# Substitutions in a minibinder against a DUF1697 protein

A polar protein surface poses a chemical problem: its backbone and charged side chains are already well served by water. A binder must replace the hydrogen bonds it displaces while covering the nonpolar patches between them. Here that surface spans loops, strands and helices of a DUF1697 domain-containing protein from Hyphomicrobiales. All structures and binding effects below are computed, not measured.

Target sequence: MAAYVALIRAIGPVTHAKMKMAALRDACAAAGLDDVSTIGNTGNIILRSGLTLAAVRKLVQGAVDGFGLGPANEVFVVKPKDMAVVVTANPFPEVAAQRPHELGVCSFHKAPDWTPLEGWDGPELLAMVGAQLIVAYPKGISTTKLNIEKRLGARMTQRNWTVFAGLAGKGAALAKA

Starting design, a 78-residue minibinder: MDIKEELLEFVNYKIYNNKEFIKLLKKLGDEYDDFLGYFIDYSSAVLFGGEPTKKQIKEEYEATKKLFKKLKKKAEKK

Folding the sequences together gives this model.
Amino acid sequence: MAAYVALIRAIGPVTHAKMKMAALRDACAAAGLDDVSTIGNTGNIILRSGLTLAAVRKLVQGAVDGFGLGPANEVFVVKPKDMAVVVTANPFPEVAAQRPHELGVCSFHKAPDWTPLEGWDGPELLAMVGAQLIVAYPKGISTTKLNIEKRLGARMTQRNWTVFAGLAGKGAALAKA
Amino acid sequence: MDIKEELLEFVNYKIYNNKEFIKLLKKLGDEYDDFLGYFIDYSSAVLFGGEPTKKQIKEEYEATKKLFKKLKKKAEKK
């Protein structure tokens, strides 16, 4: 049995109304996933399974698909150990401490080729840790010109530092249980 | 101004750069994190990269305004 964190891409106020977290937890449990909990309302799931990461991703995606959402609501699965590496690396410690909502962590299915981000000259600060991209937004996320997915040619989902670090900790706690 | 620009301007000025609202919203704890969390992922996944339809943007804008109003009222009672 291993612990996993599943992150659902593109959950906003409209999508959350269509897929309540309690119903999502029930759907995941019915799919055979164990110790299912959700954190917040933006599609953050912590669970246990004896299955592989790829199999867990398939089961969680199947549960999400049952709500009639769309292709934007893609599921990403990360191991608590890999999240802990990001949190420990803490590449922007001042931002993490003082402005954690301006610090995003992007999770990918696998580490993309980072080359297209080399030479990014906008105001955003970038760091890569394993399969995660960490972005500081000094001008705020709503004004960014950085289109991460288009630039990398890879889908991802992003959480602010507070949420990501919290998930890493809760996932690690579940892994010890 | 098109509806996408209106939504982004609302998020920028009424939410992220609204010190009074942010201070008020922090009283709600987890709901504060959730509300801000919608836009870091949703903006990058849908608004900037997803090519959303005008209908999708309009629905999101109306839902965002509703949620802003609800959370403001809730925080003011605390």

The binder's third helix makes most of the starting contacts, flanked by the first and fourth. Substitutions always refer to the binder, and each variant is built on and compared with the running best. They come in pairs, so individual effects can only be inferred.

## Variant 1: S44N and E59A

S44N with E59A is predicted to bind worse. In helix 3, the binder's S44 hydrogen-bonds to target Q158, whereas the longer asparagine rests against target M156 without that bond. Position 59, in helix 4, only grazes target V14 either way, so the lost bond is the likelier cost. The starting design remains the running best.

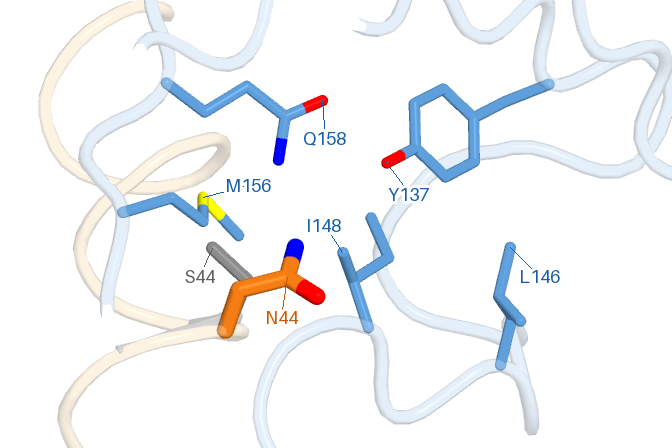
S44N near target M156 and Q158, with the old side chain gray, the new one orange and target residues blue. In every panel, a dashed line is a polar contact in that particular model; the text counts only contacts that most of the models share.

## Variant 2: F48S and E51D

With F48S and E51D, predicted binding is improved. The binder's F48 lay against target T144, while serine hydrogen-bonds to target E149. In the loop after helix 3, binder E51 had no steady partner. The shorter aspartate meets target P71, hydrogen-bonds to the backbone of A72 and forms a salt bridge with R155. Both new side chains plausibly suit this polar region, and both are carried forward.

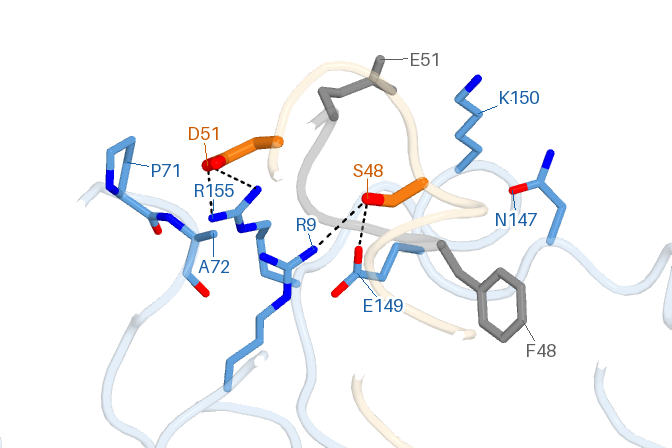
F48S and E51D near target A72, E149 and R155, with the old binder laid onto the new pose.

## Variant 3: D51Q and E60K

The pair D51Q and E60K is computed to be strongly unfavorable. No reliable bound arrangement emerges, so only the old contacts can guide us. Glutamine removes the charge that paired with target R155. In helix 4, the binder's E60 accepted hydrogen bonds from the backbone of target V14 and T15 and from the T15 side chain, a role lysine cannot fill.

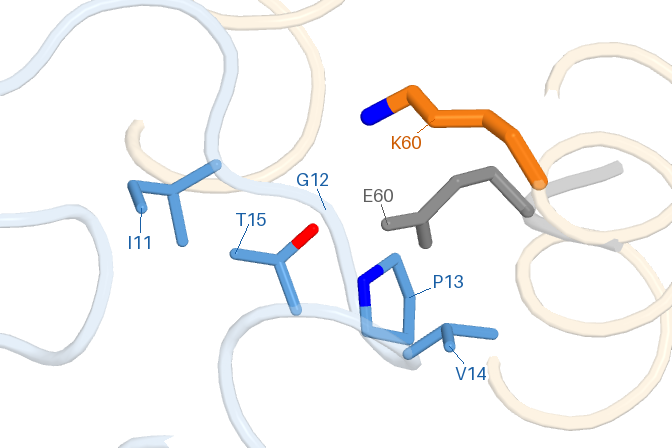
E60K near target V14 and T15, with the variant laid onto the earlier design's pose.

## Variant 4: Y16E and E60K

Combining Y16E with E60K greatly reduces predicted binding. The model again cannot place the binder with confidence. Y16E removes a helix 1 ring that lay against target H101. Binder D51 is intact this time, which casts suspicion on the shared E60K without isolating it.

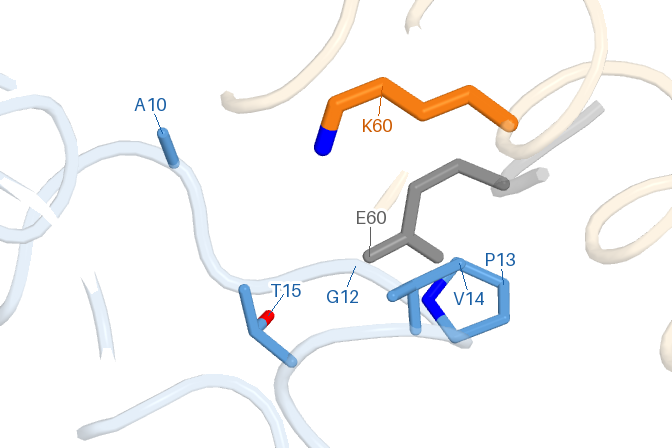
E60K near target G12, P13, V14 and T15.

## Variant 5: Y38I and D41N

Y38I with D41N is predicted to bind worse. In helix 3, isoleucine keeps much of the tyrosine's footprint around target G12 and P13, losing I11 and gaining H16. The change at binder position 41 looks more serious. Aspartate formed a salt bridge with target R159 and hydrogen bonds to T157 and the backbone of A10 and Q158, whereas neutral asparagine merely touches A10.

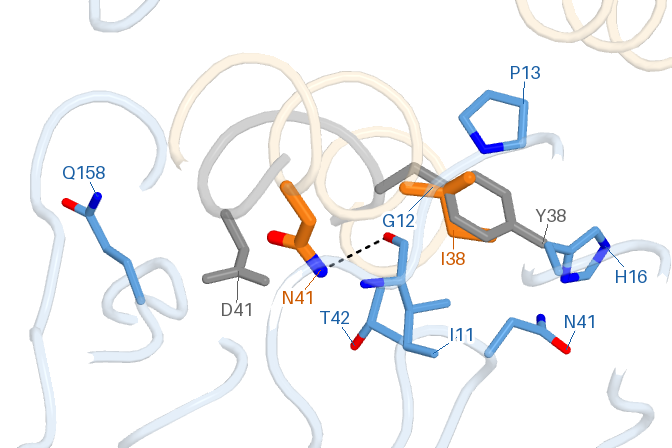
Y38I and D41N near target I11, P13, H16 and Q158.

## Variant 6: D51L and E60R

Predicted binding is sharply reduced by D51L with E60R. The docking is too uncertain to yield new contacts. Leucine cannot form a salt bridge with target R155, and arginine, like lysine, is a donor where the target's V14 and T15 backbone calls for an acceptor.

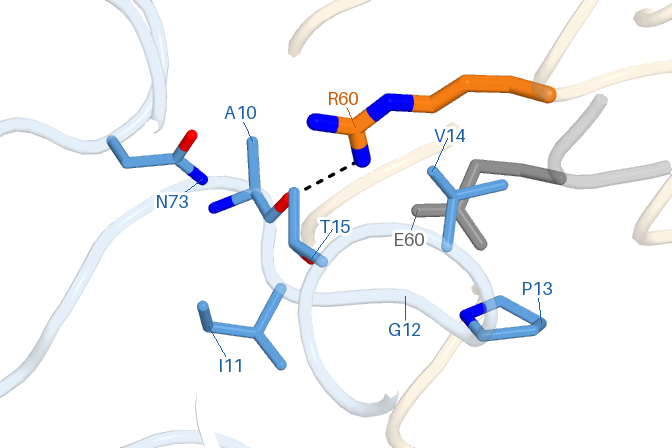
E60R near target P13, V14 and T15.

## Variant 7: I40M and L47I

The variant carrying I40M and L47I is predicted to bind better. The binder's I40 touched target Q158, R159 and N160. Methionine keeps these and also reaches target E102, G104, Y137 and I141, probably because its flexible, unbranched chain can follow the surface. Farther along helix 3, isoleucine settles against target I141 and T144, which leucine only skimmed, and its backbone hydrogen-bonds to N147. Both substitutions join the running best.

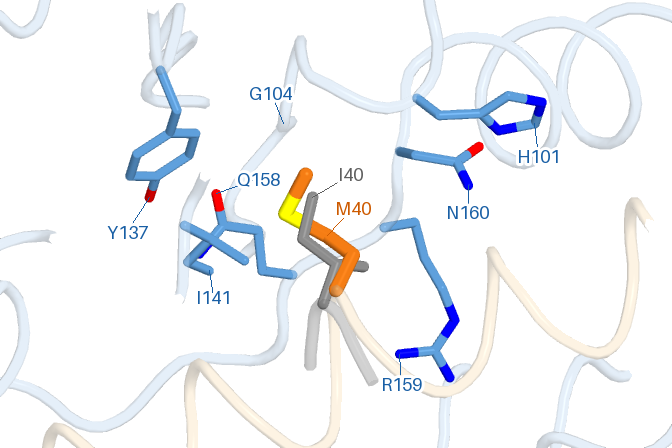
I40M among target G104, Y137, I141, Q158, R159 and N160.

## Variant 8: A45R and E60D

A45R with E60D is computed to be highly unfavorable. In helix 3, the small alanine gives way to a positive charge close to target R9, where repulsion is likely. Aspartate at binder position 60 keeps the negative charge but loses the hydrogen bonds to target V14 and T15, suggesting that reach matters as well as charge.

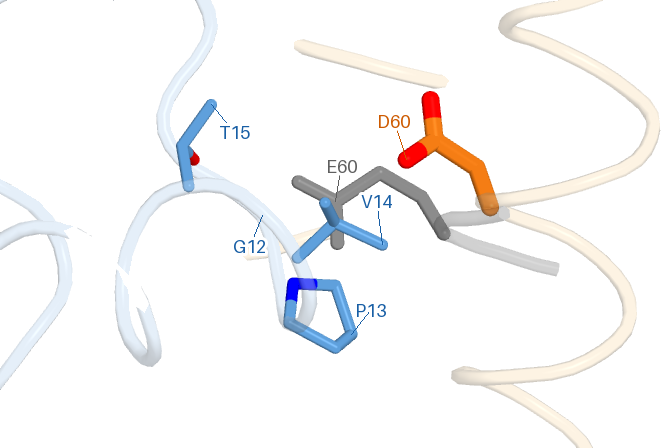
E60D near target G12, P13, V14 and T15.

## Variant 9: Y38Q and S44K

With Y38Q and S44K, predicted binding is much reduced. No dependable complex is obtained. Glutamine removes the ring that covered target I11, G12 and P13, while lysine puts a long, charged chain where serine bonded to target Q158. Either could be responsible.

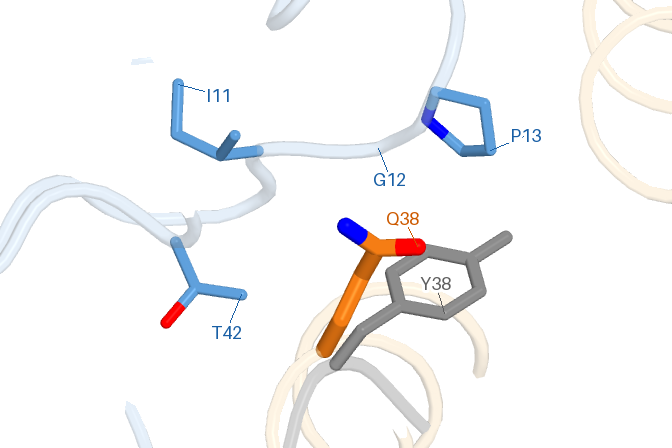
Y38Q near target I11, G12, P13 and T42.

## Variant 10: D41N and Y42F

D41N paired with Y42F is predicted to bind worse. At binder position 42, in helix 3, either ring touches target A10. The new asparagine hydrogen-bonds to the backbone of target I8, A10, I11 and T42 but gives up the bond to T157 and the salt bridge with R159. Taken with variant 5, this suggests that neutral hydrogen bonds do not replace the charge.

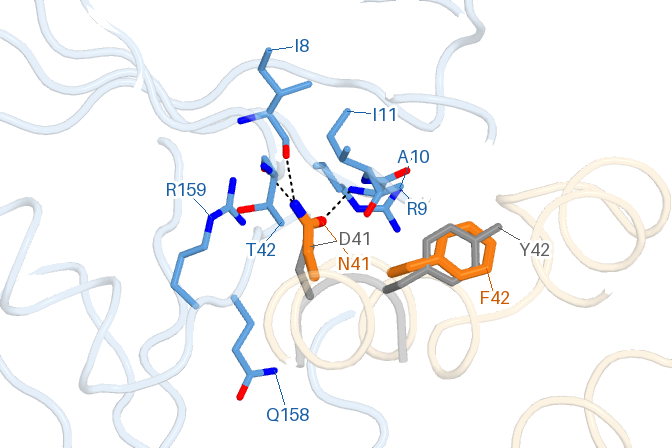
D41N and Y42F near target I8, A10, I11, T42 and R159.

## Variant 11: L36Q and Y42H

Predicted binding is greatly reduced with L36Q and Y42H. In helix 3, glutamine touches target H101 as leucine did. Histidine adds a hydrogen bond to the backbone of target A10 and contacts with I11 and G12. The local contacts therefore do not explain the result, although binder L8, V11 and N12 all lose interactions with target S142.

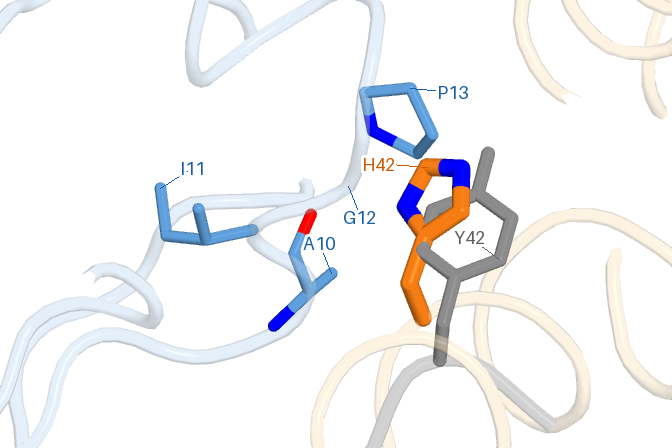
Y42H near target A10, I11, G12 and P13.

## Variant 12: L8I and E59W

The L8I and E59W variant is predicted to bind far worse. Tryptophan rests against target V14 and K18, where glutamate only brushed V14. In helix 1, however, isoleucine makes less contact with target S142 than leucine did, and binder V11 loses that contact too. The added ring may not make up for a less well seated first helix.

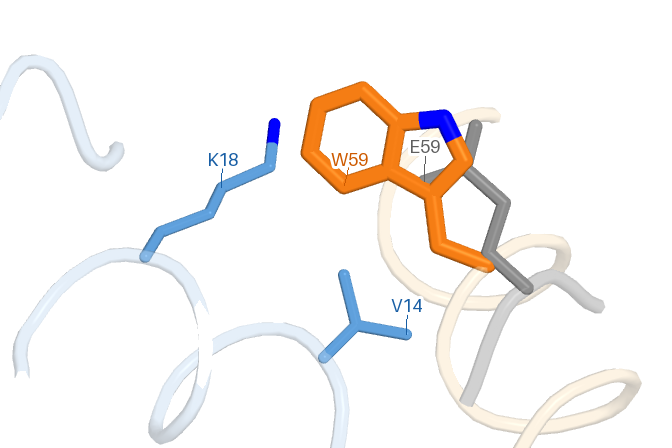
E59W near target V14 and K18.

## Variant 13: S43W and A63N

Together, S43W and A63N are computed to be strongly unfavorable. The binder's S43, in helix 3, lay at the edge of target I141, and tryptophan finds no lasting partner. In helix 4, alanine sat against target P13, whereas asparagine meets V14 instead. Extra bulk at either position may disturb the fit.

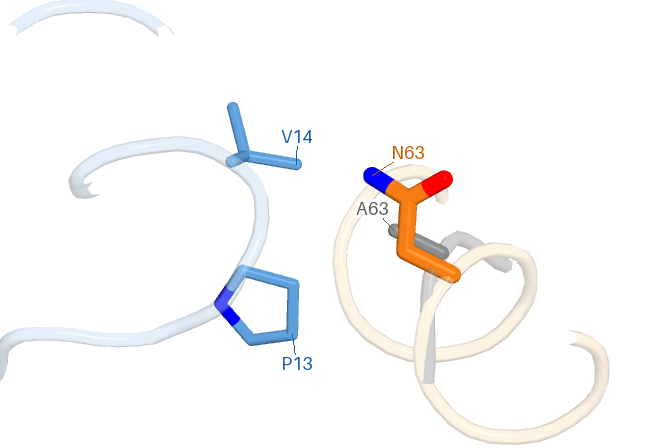
A63N near target P13 and V14.

## Variant 14: A45W and A63V

A45W with A63V brings a large drop in predicted binding. Both residues gain contacts over alanine: tryptophan meets target A10 and A72, and valine adds target V14 to P13. Yet binder N12 loses touch with target T143, and binder M40 with target E102. Larger side chains here may prop the surfaces apart elsewhere.

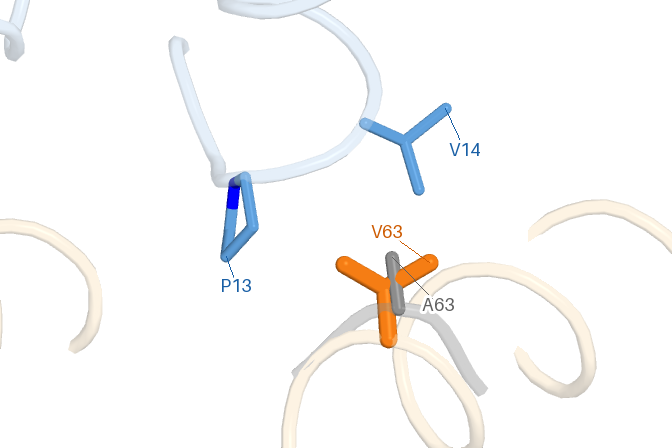
A63V near target P13 and V14.

## Variant 15: N12Q and A45W

With N12Q and A45W, predicted binding is reduced. In helix 1, asparagine touched target T143 and bonded to S142 through its own backbone. Glutamine spreads across target G140, S142 and T143 and bonds to the S142 backbone. Tryptophan again meets target A10 and A72, and binder M40 again loses target E102, this time along with Y137. The repetition points tentatively to A45W.

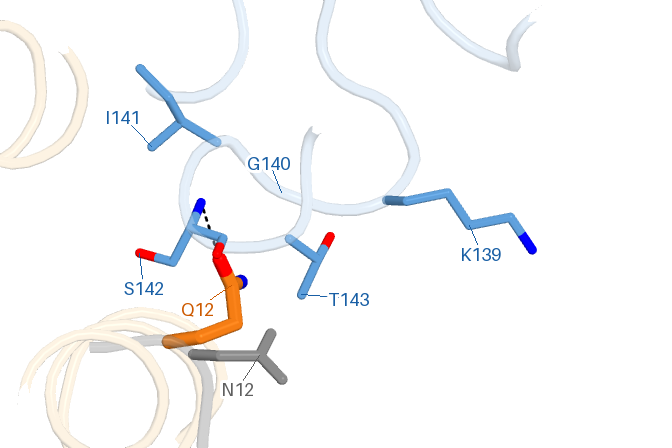
N12Q near target G140, S142 and T143.

## Variant 16: M40Q and S48Y

M40Q with S48Y is predicted to bind much worse. Glutamine is about as long as methionine but polar, and it loses target E102, G104, Y137 and R159. Tyrosine returns to target T144, as the original phenylalanine did, giving up the hydrogen bonds to N147 and E149. Each substitution undoes contacts gained earlier.

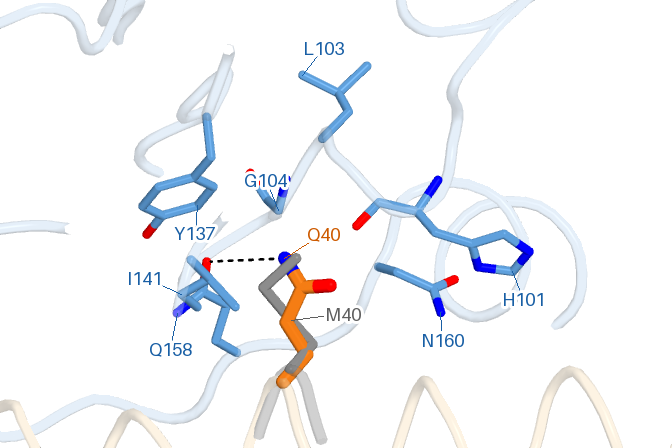
M40Q among target G104, Y137, I141, Q158 and N160.

## Variant 17: Y38L and I47W

The combination of Y38L and I47W is computed to be very unfavorable. Its position on the target is left unresolved. Leucine lacks the flat ring that covered target I11, G12 and P13, and tryptophan may be too large for the space beside target I141 and T144. Isoleucine at binder position 38 still allowed docking in variant 5, so losing the ring may not be the whole explanation.

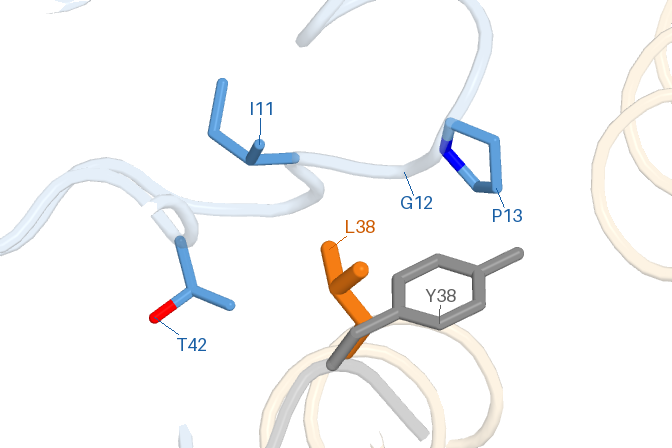
Y38L near target I11, G12, P13 and T42.

## Variant 18: N12H and A63G

N12H with A63G is predicted to bind better. Histidine keeps the contact with target T143 but not the backbone hydrogen bond to S142, and glycine only skims target P13 and V14. These local changes do not explain the gain. Elsewhere, binder Y38 gains a hydrogen bond to target H16 and contact with N41, so removing the methyl group may let the binder settle differently. Both substitutions are kept.

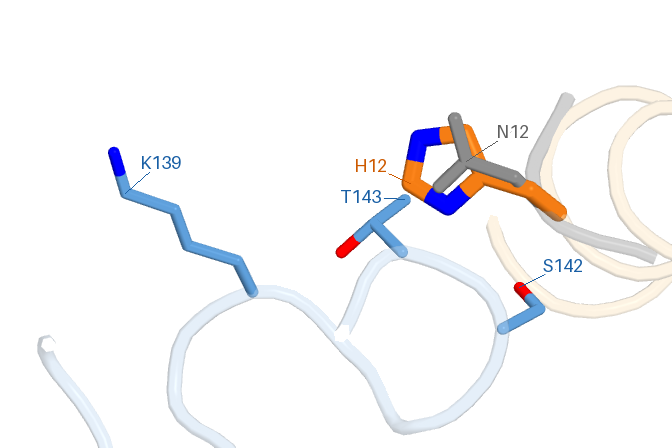
N12H near target K139, S142 and T143.

## What this target wants from a binder

Variant 18 is the overall best, combining N12H, I40M, L47I, F48S, E51D and A63G. It has a confidently modelled interface and is predicted to bind far better than the starting design.

Final sequence: MDIKEELLEFVHYKIYNNKEFIKLLKKLGDEYDDFLGYFMDYSSAVISGGDPTKKQIKEEYEGTKKLFKKLKKKAEKK

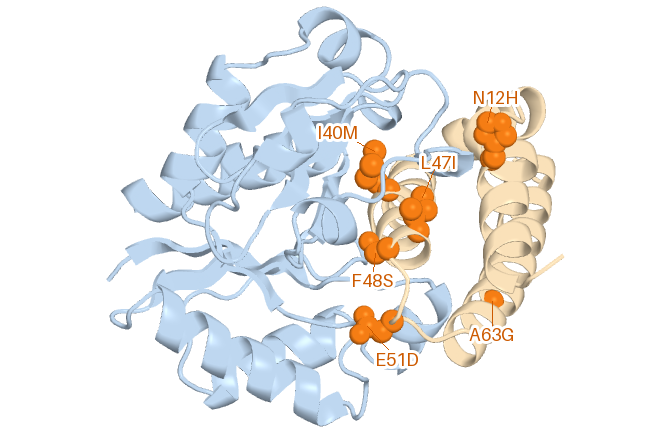
The final complex, with the target pale blue, the binder pale orange and side chains that differ from the start as orange spheres.

The predictions favor acidic side chains at particular binder positions: D41 for target T157 and R159, D51 for target R9 and R155, and E60, with its full reach, for the backbone of target V14 and T15. They also favor small hydroxyl groups, with binder S44 bonding to target Q158 and binder S48 to target E149.

Between these polar anchors, the preferred binder residues are a flexible, nonpolar M40 across target G104, Y137 and I141, a compact I47 against target I141, and an aromatic Y38 over target G12, P13 and H16. Binder L8, V11 and H12 hold the first helix against target S142 and T143.

The computed results argue against neutralizing the acidic anchors, shortening binder E60 or reversing its charge, placing a positive charge beside target R9, and enlarging binder positions 43, 45 or 63. Because every substitution had a partner, these preferences remain inferences. Throughout, an added contact is worth judging by what the rest of the interface gives up for it.